Mutating a nanobody against an archaeal lumazine synthase

The target was an archaeal 6,7-dimethyl-8-ribityllumazine synthase, with this sequence: MSKKYKIGMVAAEFNFEVTSLMIQRAEAEADFLDVEISRRILVPGVFDMPLAIKTLLKDPEIDAVITLGAVIQGETKHDEVVVAQASRKIMDLSMDFDKPVAFGVTGPGMTELQALDRIEKGRDVVDVVVKMLKRLEGQ

The starting binder was this nanobody: QVQLVESGGGLVQAGGSLRLSCAASGITDSAVAMAWYRQDPGKQRALVARIFLSGRIEYDDSVKGRFTISRDNAKNTVHLQMNSLKPEDTAVYYCNALSKSTLYLYWGQGTQVTVSS

Structure prediction before any mutation:
């Protein structure tokens, strides 16, 4: 029938217990929306996401990329720079490859409890890329 | 090939105990999280208990003080000790395990727990 969207996922290893709960939410949302998370790359930290995102975007079978990670306090000014630079580069990569990339990193500056309160972001990033794919396809 | 196998379910009288076990094979590292979920007819699966590789544990409020989750990290085996069972605890219980190396969440096929009055 219609082509099923295929989503790549990049997950950060740092604070992985929190990220793992986001992954569970992303899988549930992908099932609900009838889309496939078809390739998955684990990276050490948020700073390392852009290379993995580029790798997935270069794959013609991948329609969009979601990112999942948590940056918990105790890594103050360094963490802010890392998240800002990753977010900036992610926007560039999305435009360069004409494919949606959703930024699913919680923090910086959050406690673990605050990050746990935001695990639904795992559903949100799937929703965002599917909406973008559908709305851009109508153009 | 990853496979999760539950055991230990069955029929028990109210006030009794059961011990559920789940062994995960084919996961090459220790699972970052293992959990037990329950499913009632016509309802969504709901978390009962989760245990992380770090030893962190989460329980649903309805089972706190009655159920204890434990795991053997080296064997990727999770257990649920169910004490003071009530008829409301009747459900199919599923285990799951999250593999860090694959980033996939794997589910078992479930085991029936029935608590009679």
């Amino acid at each position: 029938m219609s082509k099923k969207y295929k989503i790549g996922m990049v997950a950060a290893e740092f604070n992985f217990e929190v990220t793992s709960l986001m992954i569970q939410r992303a899988e549930a949302e992908a099932d609900f929306l009838d889309v496939e998370i078809s390739r998955r790359i684990l990276v050490p930290g948020v700073f390392d996401m852009p290379l993995a995102i580029k790798t997935l975007l270069k794959d013609p079978e991948i329609d969009a990329v979601i990112t999942l990670g948590a940056v918990i306090q105790g890594e103050t000014k360094h963490d802010e720079v890392v998240v800002a630079q990753a977010s900036r580069k992610i926007m560039d990569l999305s435009m360069d490859f004409d494919k949606p990339v959703a930024f699913g990193v919680t923090g910086p500056g959050m406690t673990e409890l605050q990050a746990l309160d935001r695990i639904e972001k795992g559903r949100d990033v799937v929703d965002v890329v599917v909406k973008m794919l559908k709305r851009l396809e109508g153009q | 090939q990853v496979q999760l196998v539950e055991s230990g379910g069955g029929l028990v009288q109210a006030g009794g105990s059961l011990r559920l076990s789940c062994a995960a094979s084919g996961i090459t590292d220790s699972a970052v999280a293992m959990a037990w979920y329950r499913q009632d007819p016509g309802k969504q699966r709901a978390l009962v208990a989760r245990i992380f590789l770090s030893g962190r544990i989460e329980y649903d409020d309805s089972v706190k003080g009655r159920f204890t989750i434990s795991r053997d990290n080296a064997k990727n085996t999770v257990h649920l000790q169910m004490n003071s069972l009530k008829p409301e605890d009747t459900a199919v219980y599923y285990c799951n395990a999250l593999s860090k190396s694959t980033l996939y969440l794997y589910w078992g096929q479930g085991t029936q727990v029935t608590v009679s009055s």

The site combined a helical face, running from the target's F16 to E27, with strands carrying M9, A11 and R40 to L42, and loop residues such as E13. The nanobody's CDR2 lay against the helix, and its CDR3 reached across to the strands. Numbering is sequential along each chain, without an antibody scheme. All structures and binding effects here were computed, and none was measured.

The first step was R56D in CDR2, and predicted binding was far weaker. The binder's R56 had rested against the target's L116, and the variant could not be placed reliably. With the target's E17 and E112 nearby, a negative charge was probably unwelcome.

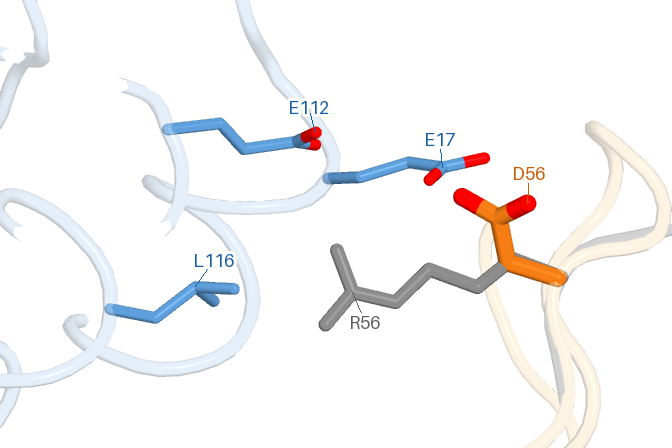
R56D laid onto the earlier pose near target E17, E112 and L116, with the old side chain gray, the new one orange and target residues blue. Dashes in these pictures mark polar contacts in a single prediction; the text goes by what most predictions agree on, which may be fewer bonds.

K100F, in CDR3, came out far behind the start in the prediction. The lysine had formed a salt bridge with the target's E13 while lying against F16 and L42. The variant's position was uncertain, but phenylalanine could not have kept that charge pairing.

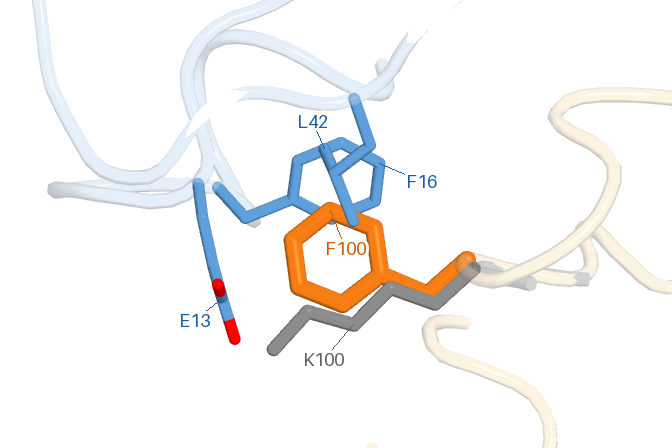
K100F laid onto the earlier pose, with target E13, F16 and L42.

With K100R, predicted binding was weaker than at the start, again without a dependable pose. Arginine kept the positive charge, so charge alone seemed insufficient. Lysine's slimmer tip may have fitted better among the target's E13, F16 and L42.

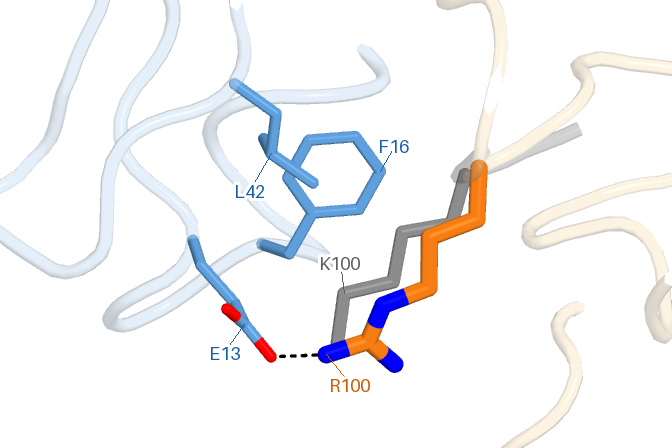
K100R, with target E13, F16 and L42.

Next came V32F in CDR1, which made predicted binding much stronger. Valine had touched only the target's F16, whereas phenylalanine also reached E17 and S20, and the binder's R56 gained a salt bridge to E17. The broad ring probably filled space along the helix. This became the best design so far.

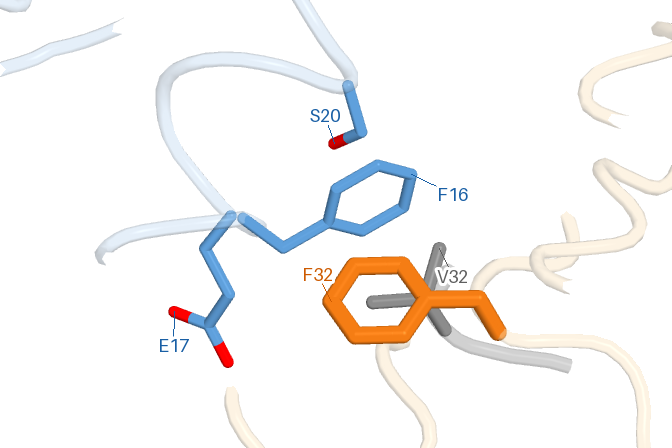
V32F, with target F16, E17 and S20.

L98Y and L103V, made together in CDR3, fell far behind that design in the prediction. L98 had contacted the target's F16 and S20, while L103 had nestled among A11, F16, R40, I41 and L42, its backbone hydrogen-bonded to R40. No trustworthy pose emerged. Valine may have been too short or tyrosine's hydroxyl badly placed, but the two effects could not be separated.

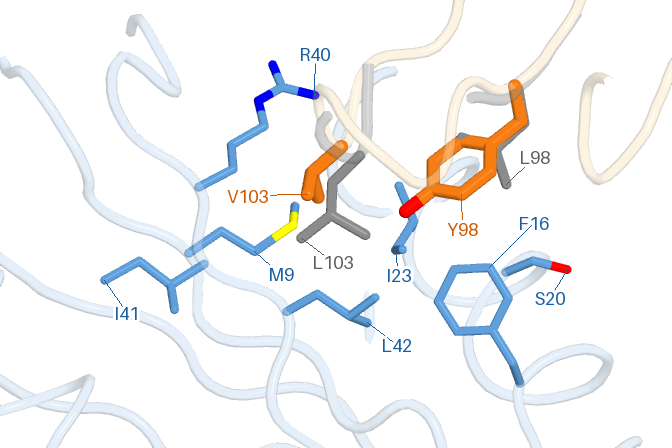
L98Y and L103V laid onto the earlier pose, with target M9, F16, S20, I23, R40, I41 and L42.

R56L weakened predicted binding. In the best design so far, the arginine formed salt bridges with the target's E17 and E112, whereas leucine only grazed E17. As with aspartate, the lost positive charge was the likely cause.

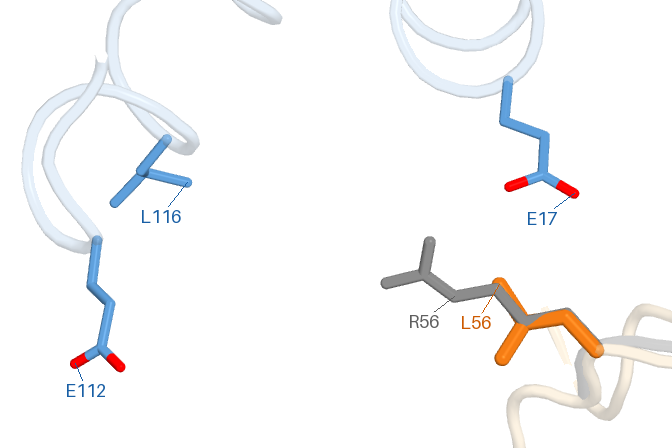
R56L, with target E17, E112 and L116.

The pair R56K and L105D came out far behind in the prediction. Lysine kept the salt bridges to the target's E17 and E112. In CDR3, however, a leucine resting on the target's Q24 gave way to an aspartate close to E27. Repulsion between those acids was the natural suspect, though this step alone could not establish it.

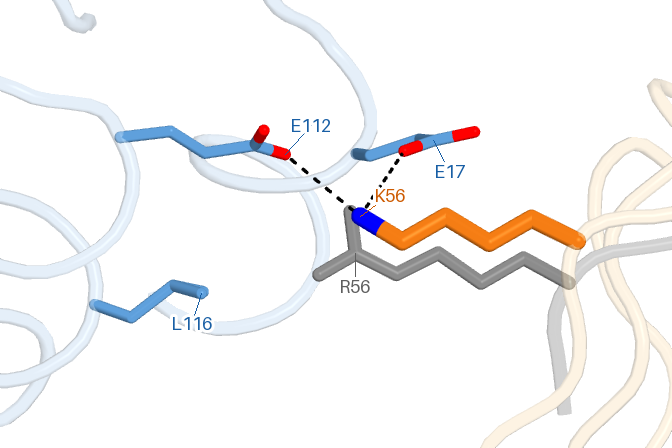
R56K, with target E17, E112 and L116.

Predicted binding was also much weaker with F52H and Y104A. In CDR2, F52 had leaned on the target's E17, and histidine hydrogen-bonded to it and touched L21. In CDR3, alanine still met the target's R40, though with far less surface to offer than tyrosine. The binder's R50 also came against the target's Q24, close to the like charge of R25. Either mutation could have been responsible.

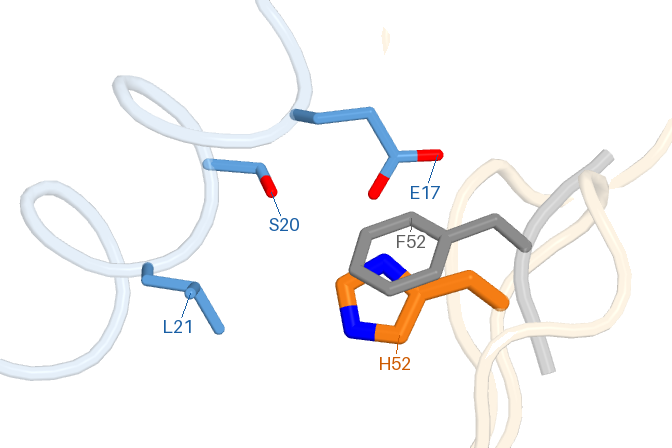
F52H, with target E17, S20 and L21.

F32M left predicted binding far weaker. The ring had covered the target's F16, E17 and S20, and with methionine the complex was too uncertain to interpret. Since valine had also done worse, a flat, rigid ring seemed to matter beyond being hydrophobic.

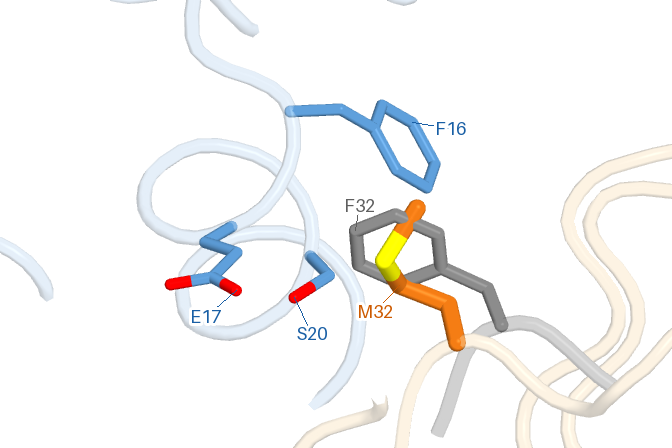
F32M, with target F16, E17 and S20.

R56K on its own came out about level in the prediction and was not kept. Lysine paired with the target's E17 and E112 just as arginine had, so either positive side chain appeared to serve. That pointed to L105D as the costly half of the earlier pair.

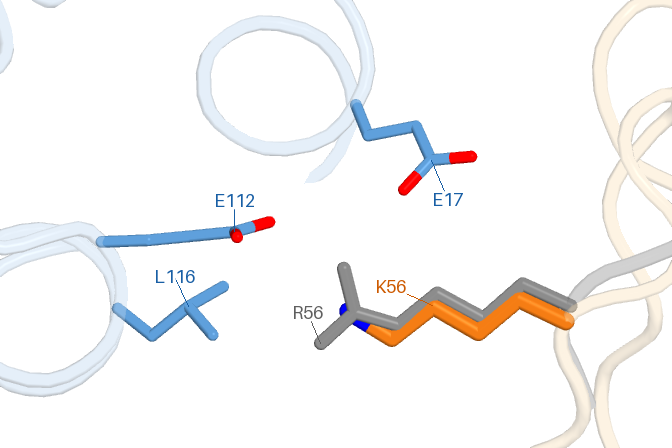
R56K, with target E17, E112 and L116.

T102N, in CDR3, left predicted binding essentially unchanged and was not kept either. Both threonine and asparagine merely brushed the target's R40, suggesting a peripheral position. The binder's L103 picked up the target's M9, while K100 lost touch with L42.

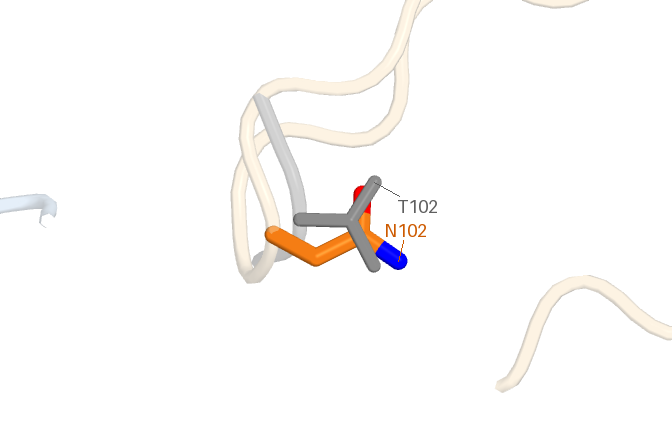
T102N, with no target residue close enough to be drawn.

With L105S, predicted binding was stronger. Serine kept leucine's contact with the target's Q24 and added hydrogen bonds to E27 through both backbone and side chain. Nearby, the binder's N96 gained a hydrogen bond to Q24, L98 reached Q24, and L103 reached I23. A small, neutral hydrogen-bond donor apparently suited the glutamate that aspartate would have repelled. The best design so far now carried V32F and L105S.

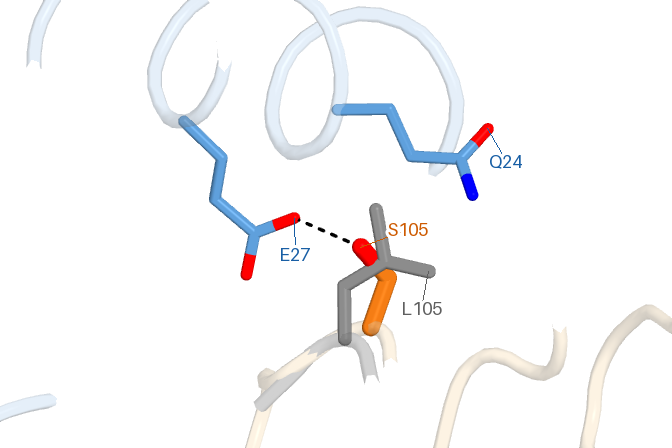
L105S, with target Q24 and E27.

F32I with N96E came out far behind in the prediction and gave no credible pose. The pair removed the ring lying on the target's F16, E17 and S20, and replaced the CDR3 asparagine bonded to Q24 with an acid. Losing the ring had been costly before, but the share of each mutation remained unknown.

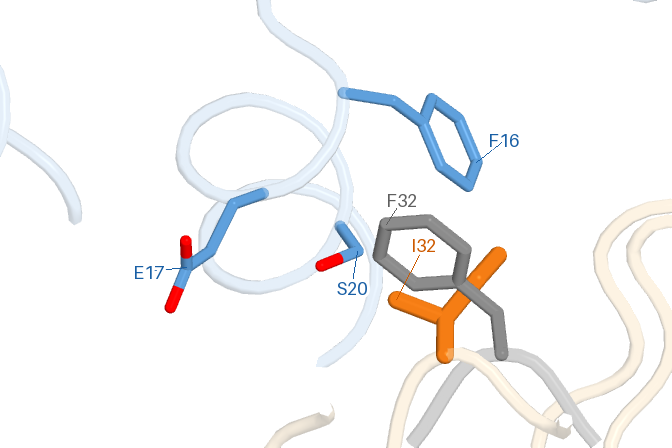
F32I, with target F16, E17 and S20.

Y104N made predicted binding much weaker. Tyrosine had lain against the target's R40 and hydrogen-bonded to the backbone of I37. Asparagine kept the R40 contact and even hydrogen-bonded there, but it lost I37, and the binder's L98 and S105 stopped packing against Q24, as did L103 against I23. A short side chain may have supported the loop less well.

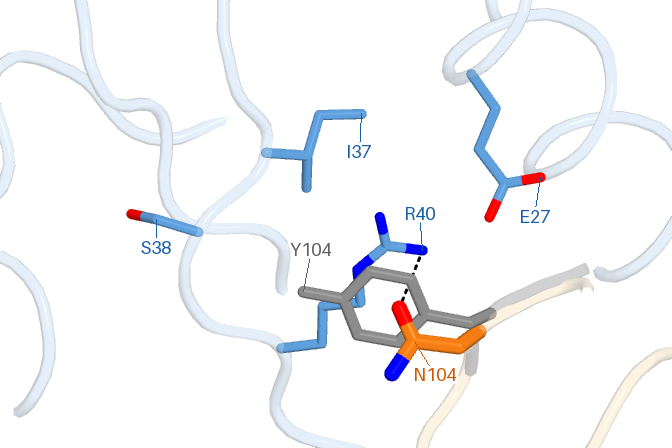
Y104N, with target E27, I37, S38 and R40.

L98F with Y104R came out ahead in the prediction and was kept. Like leucine, F98 contacted the target's F16, S20 and I23, though it lost Q24. R104 still lay against the target's R40, but gave up the I37 bond and brought like charges together, while the binder's L103 lost I23. These contacts did not explain the gain, and neither mutation was tried alone.

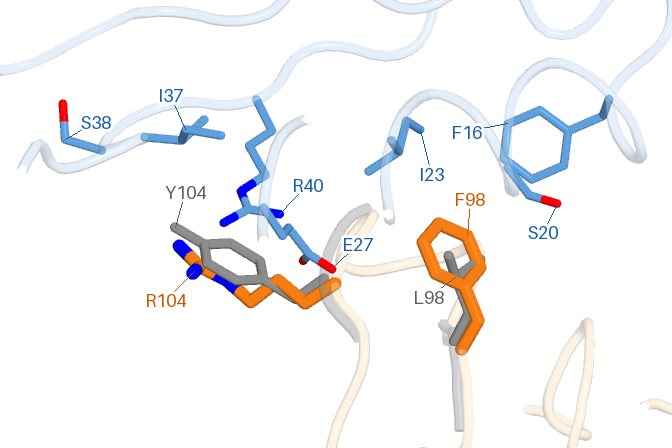
L98F and Y104R, with target F16, S20, I23, E27, I37, S38 and R40.

The best design overall carried V32F, L98F, Y104R and L105S. Its modelled interface was confident, and its predicted binding was far stronger than the start's.

Its sequence was: QVQLVESGGGLVQAGGSLRLSCAASGITDSAFAMAWYRQDPGKQRALVARIFLSGRIEYDDSVKGRFTISRDNAKNTVHLQMNSLKPEDTAVYYCNAFSKSTLRSYWGQGTQVTVSS

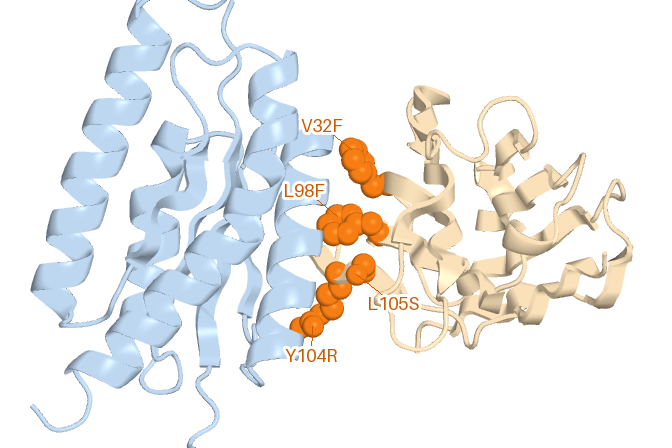
The final complex, with the target pale blue, the binder pale orange and the side chains that differ from the start as orange spheres.

So what did this target want? The predictions favored a hydrophobic cover around its F16, with phenylalanine at binder position 32 rather than valine or methionine. They favored lysine at 100 beside the target's E13, either positive side chain at 56 beside E17, and a small hydrogen-bond donor at 105 beside E27. The binder's L103 against the strands, and F52 and S54 against the helix, also carried the interface, though none was mutated alone. Phenylalanine at 98 and arginine at 104 were supported only as a pair. The predictions argued against acids at 56 or 105, leucine at 56, arginine or phenylalanine at 100, and short side chains at 104 beside the target's R40.